Substitutions in a minibinder against an invasion associated locus B family protein

The target is an invasion associated locus B family protein from Bradyrhizobium.

Target sequence: MKDITYGDWRKLCFKPGGSKTLCRTSITGTFTTGQVAVRVDIVEREGDPTARLQVFSPVGMYLPKPAKLTIDQGEPHSVPYTWCLTNACIAGTVADPKMVKEMDSGRTLRLEFVDSNLLLLTTSLPLAQFASIHKGAPAQTLEQDIDE

Starting binder sequence: GKEERIRELVRQARRARRMLEGLREMIEEYKDEEVQFWNLVMSHIDFLMEFKEKLKELKRLAKESEDEELKRAIDELSDVFYKIFDLIDKVLQ

Predicted starting complex, target first:
């Protein structure tokens, strides 16, 4: 995949009620047009040790072939697609503690997709910021307002 | 004029309410499907954050206008917006 620029890792949290918080640590890659090309999310719920991985790809993927995620020289992780929206396809799987540790200590996360013409598309994104952003305070938390 | 702007805001609020009701219905449909639920909620968190700020501004404008149709439209919009929160909170427990 050509000409993708990745932004910074960013953590956003969502506290819909008051009991539990859901957090998303993510990085977005964009085409030169400004359109989103790729996004990688690690999603965690307060009190749940199991995280989830979500990967957003461009549309036009060959869905029977899962996305592959490899951190540095580690074992590839299979990430099956769940659905496609108007502008993106979404793949997701459980992010076990081993994968998250690989991301915390890794330098590069590589994604491989197969498109509808059965061509292999690859992109790589940086992990240098992931550990500090993932462990740190969120950039923003969405919650209900208390009445004025 | 001012009256035309208020009627445009009412139309915008009603369109936004229909969009949010659609989102609420999708979340309700997939609330027991863990993968789809997570995908759906987390793909919309940025939108919900931005929408909350827009809703605050709309509430301020409705209060200042003292227009009853605008106030009702914004109240209805706010109700659907926060029903989405309540639905998600129930799933998260």
């Amino acid at each position: 995949m050509k000409d993708i620029t990745y932004g910074d890792w960013r953590k956003l949290c969502f506290k819909p009620g008051g009991s539990k918080t859901l957090c998303r640590t993510s990085i977005t890659g964009t085409f030169t047009t400004g359109q989103v090309a790729v996004r990688v999310d690690i999603v965690e719920r307060e009190g749940d040790p199991t995280a989830r991985l979500q990967v957003f790809s461009p549309v036009g993927m060959y869905l029977p072939k899962p996305a592959k995620l490899t951190i540095d020289q580690g074992e590839p992780h299979s990430v099956p697609y769940t659905w496609c929206l108007t502008n993106a396809c979404i793949a997701g799987t459980v992010a076990d503690p081993k994968m998250v540790k690989e991301m915390d200590s890794g330098r590069t996360l590589r994604l491989e997709f197969v498109d509808s013409n059965l061509l292999l598309l690859t992109t790589s994104l940086p992990l240098a910021q992931f550990a500090s952003i993932h462990k740190g305070a969120p950039a923003q938390t969405l919650e209900q307002d208390i009445d004025e | 004029g001012k009256e035309e702007r208020i009627r445009e805001l009412v139309r915008q609020a009603r369109r936004a309410r229909r969009m949010l009701e659609g989102l609420r219905e999708m979340i309700e449909e997939y609330k027991d499907e863990e993968v789809q639920f997570w995908n759906l909620v987390m793909s919309h968190i940025d939108f919900l954050m931005e929408f909350k700020e827009k809703l605050k501004e709309l509430k301020r404008l409705a209060k200042e206008s003292e227009d009853e149709e605008l106030k009702r439209a914004i109240d209805e919009l706010s109700d659907v917006f926060y029903k989405i929160f309540d639905l998600i909170d129930k799933v998260l427990q």

Every structure and outcome here comes from a model's prediction, not from an experiment.

1. My guess from the prediction is that Asn39 to Phe, in the binder's second helix, weakens binding. Asn39 hydrogen bonds to the target's Thr82 and, through a backbone bond, to Gln54. The ring keeps contact with target Trp83 and Ile90 and adds Leu85, but loses those bonds, which may outweigh the extra packing. The starting design remains the parent sequence.

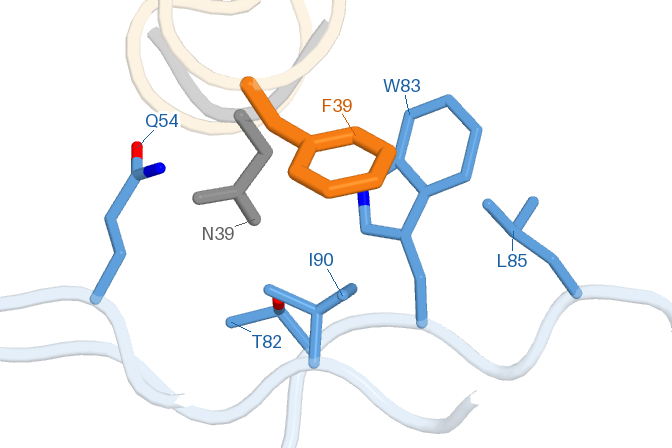
Asn39 to Phe, with the old side chain gray, the new one orange, and target Gln54, Thr82, Trp83, Leu85 and Ile90 blue. Only one of the repeated predictions is pictured each time, with dashes for its possible hydrogen bonds; the discussion ignores those that don't recur across predictions.

2. Lys52 to Arg, also in helix 2, likely disfavors complex formation strongly, and no reliable complex is predicted. The lysine lies against target Leu142, hydrogen bonds to the Glu143 backbone and forms a salt bridge with Asp145. Arginine keeps the charge, so perhaps its broader tip fits this loop poorly.

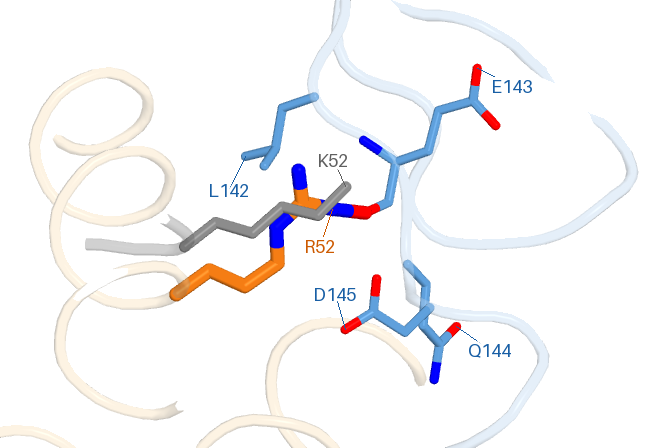
Lys52 to Arg beside target Leu142, Glu143 and Asp145.

3. After Trp38 to Tyr in helix 2, the binder is predicted to hold the target more tightly than the parent sequence does. The smaller ring stays against target Leu22 and Arg52 but leaves Val43 and Arg45. Binder Glu34 gains a salt bridge with Arg52, and binder Leu92 and Gln93 gain backbone hydrogen bonds with Arg45, so less bulk may let these arginines find polar partners. Tyr38 is carried forward.

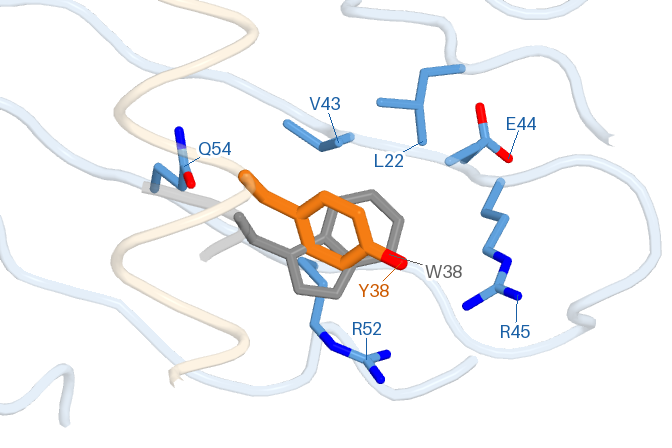
Trp38 to Tyr among target Leu22, Val43, Arg45 and Arg52.

4. I expect Phe85 to Val, in helix 3, to weaken binding greatly, and the model cannot place this variant convincingly. The ring spans target Phe14, Pro16 and the stretch from Leu142 to Gln144. Valine is hydrophobic too, but probably too short to bridge these segments.

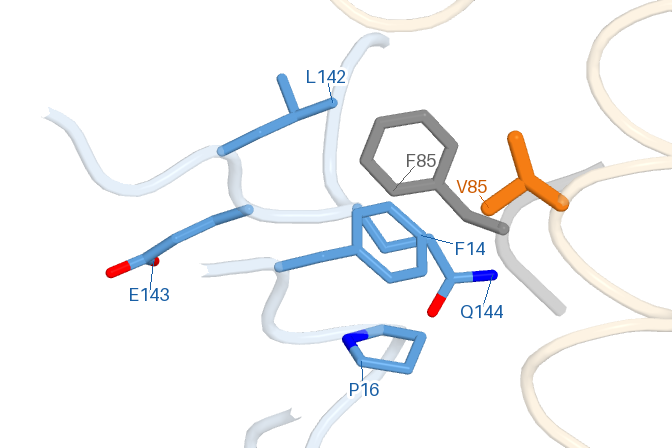
Phe85 to Val near target Phe14, Pro16, Leu142 and Gln144.

5. Asn39 to Phe, now alongside Tyr38, is predicted to favor complex formation. In this parent sequence the asparagine already lacks its bond to target Thr82, so there may be less to lose. The ring touches Gln54 and Trp83 and adds Phe56 and Ile90, while binder Met42 gains contact with target Phe14. The same substitution can evidently fare differently once a neighbor changes. Phe39 is kept.

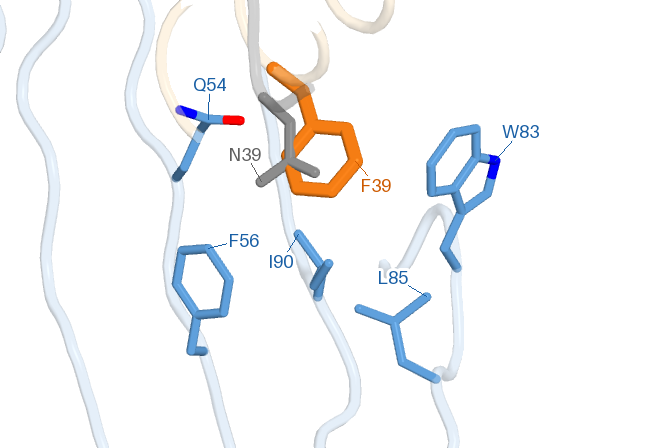
Asn39 to Phe near target Gln54, Phe56, Trp83 and Ile90.

6. After Met42 to Gln in helix 2, the modelled hold is far looser than the parent sequence's, with no dependable binding position. Methionine nestles among target Phe14, Leu22, Cys23, Arg24 and Val43. Glutamine has similar reach, but its amide is presumably costly to bury in this largely nonpolar patch.

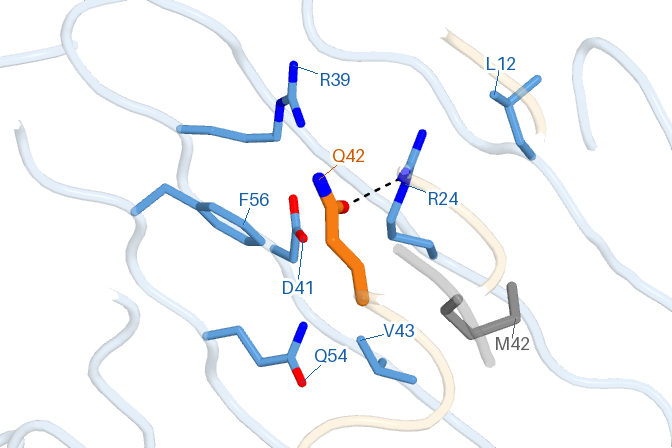
Met42 to Gln near target Leu12, Arg24 and Val43.

7. My reading of the prediction is that Gln36 to Thr with Met42 to Asp, both in helix 2, weakens binding severely. No credible complex emerges. Gln36 rests on target Trp83, which threonine may not reach, and aspartate brings a charge to the methionine's site. Variant 6 makes position 42 the suspect, though the two effects cannot be separated.

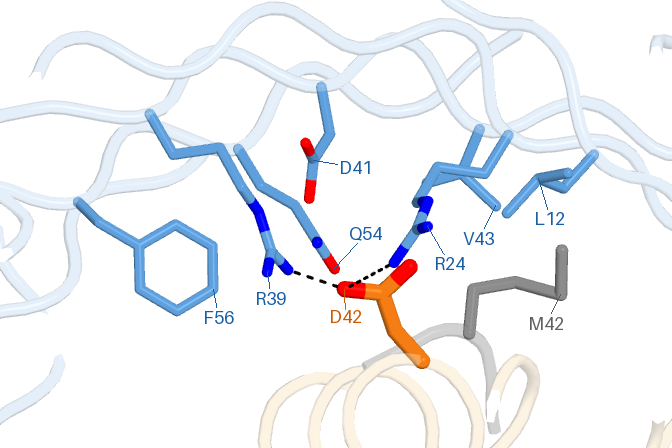
Met42 to Asp near target Arg24, Arg39, Asp41 and Val43.

8. Glu34 to His with Leu92 to His is expected to disfavor complex formation heavily, and the binder's placement becomes uncertain. Glu34, in the loop before helix 2, touches target Val94. Leu92, near the end of helix 3, sits against target Pro16, Lys20, Leu22 and Arg45. A polar ring may suit that site badly, but either substitution could be responsible.

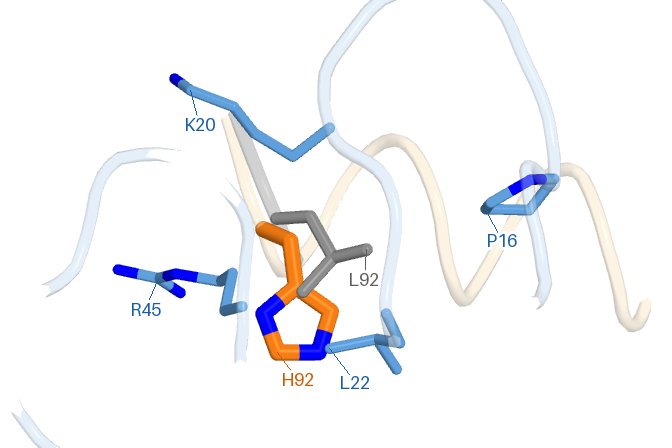
Leu92 to His, overlaid on the earlier design's pose, with target Pro16, Lys20, Leu22 and Arg45.

9. After Leu48 to Val with Leu92 to Ala, the predicted grip is much looser than the parent sequence's, and no trustworthy arrangement is found. Leu48, in helix 2, covers target Phe14 and Leu142, while Leu92 covers the patch around Pro16 and Leu22. Shortening both plausibly leaves gaps, though neither is tested alone.

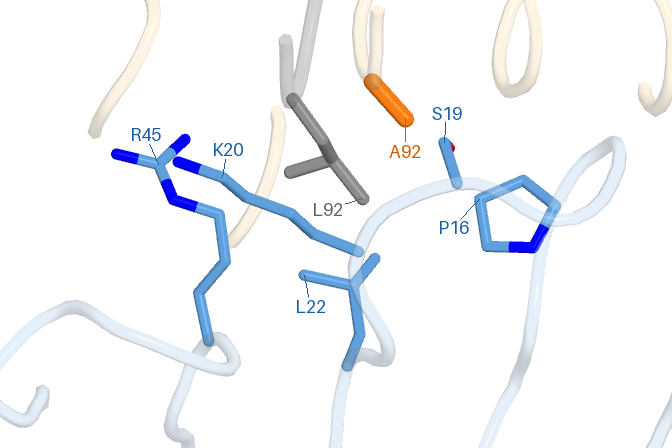
Leu92 to Ala near target Pro16, Lys20, Leu22 and Arg45.

10. Going by the model, Tyr38 to Ala weakens binding sharply. Tyrosine here contacts target Leu22, Val43, Arg45 and Arg52 and hydrogen bonds to Arg45, whereas alanine only grazes Val43 and Gln54. Binder Met42 also loses target Phe14. Trimming tryptophan to tyrosine helps, but the site seems to need a ring's worth of bulk.

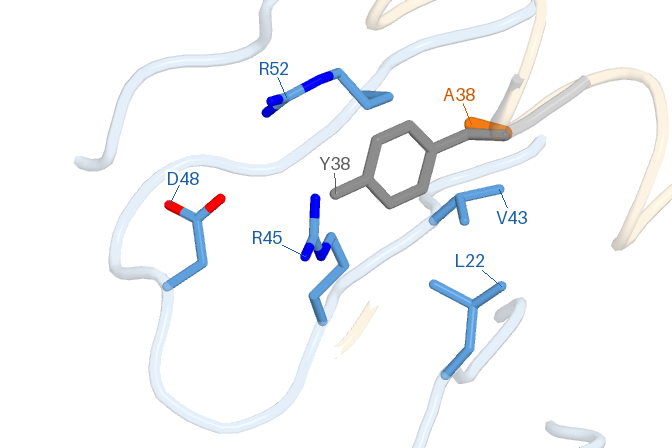
Tyr38 to Ala among target Leu22, Val43, Arg45 and Arg52.

11. Phe39 to Leu with Ile88 to Val likely favors complex formation, according to the prediction. Leu39 keeps target Gln54 but trades Phe56, Trp83 and Ile90 for Val43 and Arg52. Val88, in helix 3, touches target Phe14 and Pro16 as isoleucine does, and binder Ile45 gains target Leu142. Smaller side chains may let the helices settle better, but neither can take the credit alone. Both enter the parent sequence.

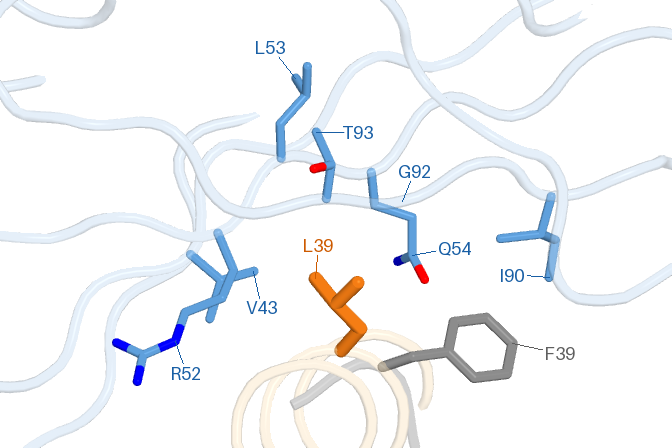
Phe39 to Leu near target Val43, Arg52, Gln54 and Ile90.

12. After Met42 to Leu, the computed hold is far looser than the parent sequence's. Leucine retains target Leu22, Val43 and Arg24, including the backbone hydrogen bond, but misses Phe14 and Cys23. Binder Tyr38 and Leu39 lose some packing too. Since glutamine also fares badly, the site appears to want both nonpolar character and methionine's long, unbranched shape.

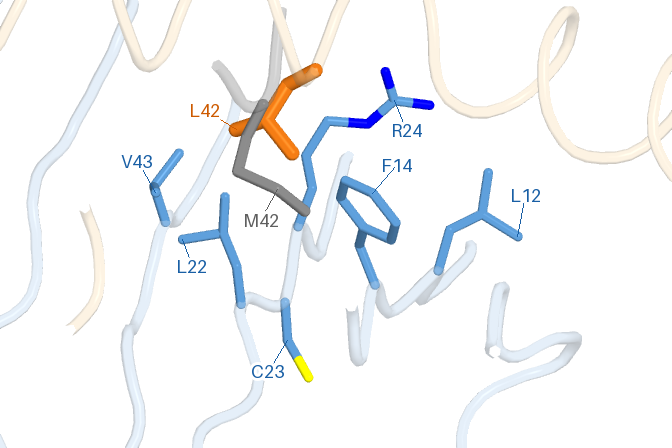
Met42 to Leu among target Phe14, Leu22, Cys23, Arg24 and Val43.

13. My guess from the modelling is that Leu39 to Val leaves binding essentially unchanged. Valine keeps target Gln54 but gives up Val43 and Arg52, while binder Val35 picks up target Gly92. The lost contacts seem either minor or compensated. Leu39 stays.

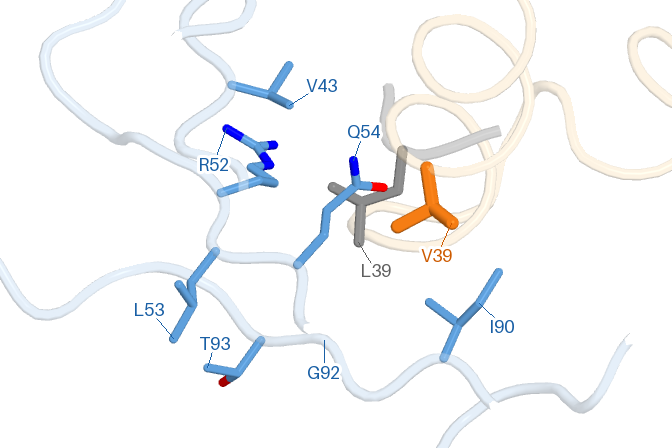
Leu39 to Val near target Val43, Arg52, Gln54 and Gly92.

14. Leu92 to Phe is predicted to disfavor complex formation. The ring still meets target Leu22 and Arg45, but loses Pro16, Lys20 and the backbone hydrogen bond with Arg45. Binder Glu34 also loses its salt bridge to target Arg52, suggesting that the extra bulk disturbs the surrounding fit.

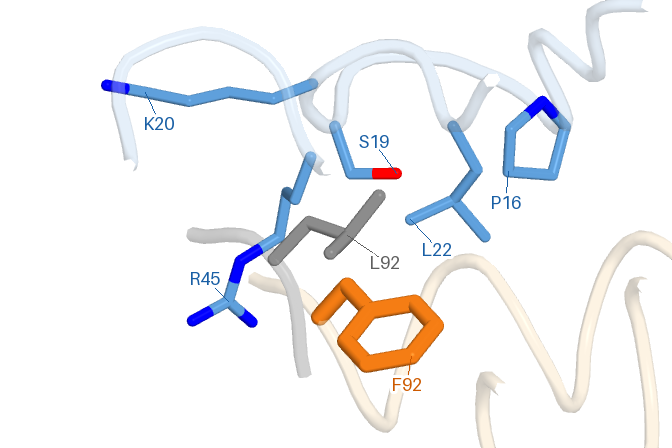
Leu92 to Phe beside target Pro16, Lys20, Leu22 and Arg45.

15. After Leu39 to Gln, the binder is expected to hold on about as tightly as the parent sequence does. Glutamine exchanges packing on target Val43 and Arg52 for contact with Ile90 and hydrogen bonds with Thr82, Trp83 and Gln54, the last involving backbone. Polar bonds and nonpolar packing seem roughly interchangeable here. Leu39 is retained.

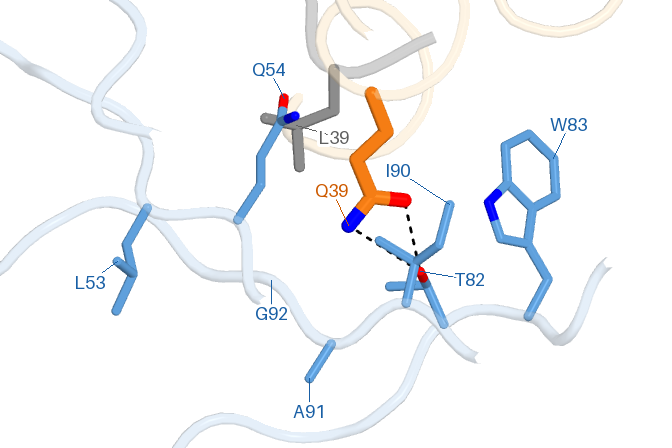
Leu39 to Gln near target Gln54, Thr82, Trp83 and Ile90.

16. I expect Tyr82 to Phe, in helix 3, to leave binding about the same. Either ring rests on target Gln144, and phenylalanine also touches Glu148. The hydroxyl makes no hydrogen bond to the target, which may explain why it is dispensable. Tyr82 stays.

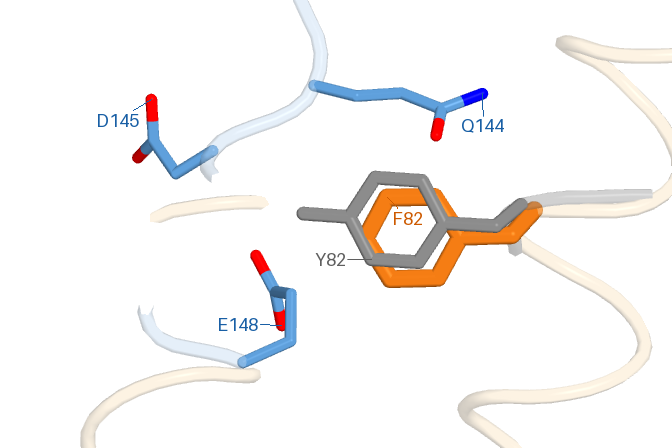
Tyr82 to Phe near target Gln144, Asp145 and Glu148.

The best design is variant 11, which differs from the start by Trp38 to Tyr, Asn39 to Leu and Ile88 to Val. It is predicted to bind far better than the starting design, with a confidently modelled interface.

Final binder sequence: GKEERIRELVRQARRARRMLEGLREMIEEYKDEEVQFYLLVMSHIDFLMEFKEKLKELKRLAKESEDEELKRAIDELSDVFYKIFDLVDKVLQ

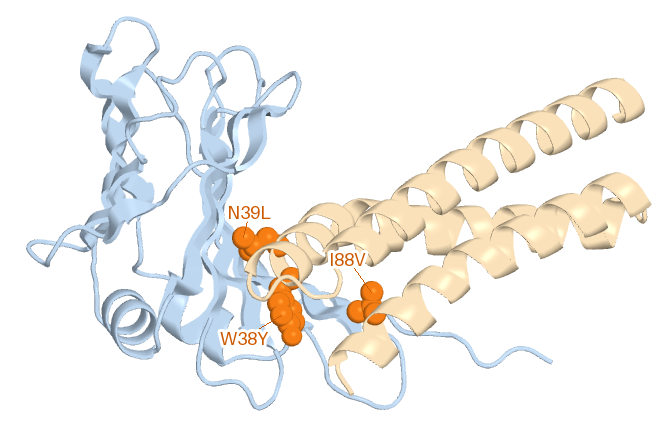
The final complex, with the target pale blue, the binder pale orange and side chains that differ from the start as orange spheres.

The predictions favor closely fitted nonpolar side chains over the target's Phe14, Pro16, Leu22 and Leu142. On the binder, that means methionine at 42, phenylalanine at 85 and leucine at 92, supported by Ile45, Leu48 and Val88. They prefer tyrosine at 38, beside target Arg45 and Arg52, and lysine at 52, facing Asp145. The final model also pairs binder Glu34 with target Arg52 and binder Asp46 with target Arg24, though neither is tested alone.

Position 39 accepts leucine, valine or glutamine in the final background, and position 82 takes tyrosine or phenylalanine. The predictions argue against polar or branched replacements at 42, small side chains at 38 or 85, phenylalanine at 92 and arginine at 52. Even swaps that preserve charge or hydrophobicity can be costly in these models, so shape needs matching along with chemistry.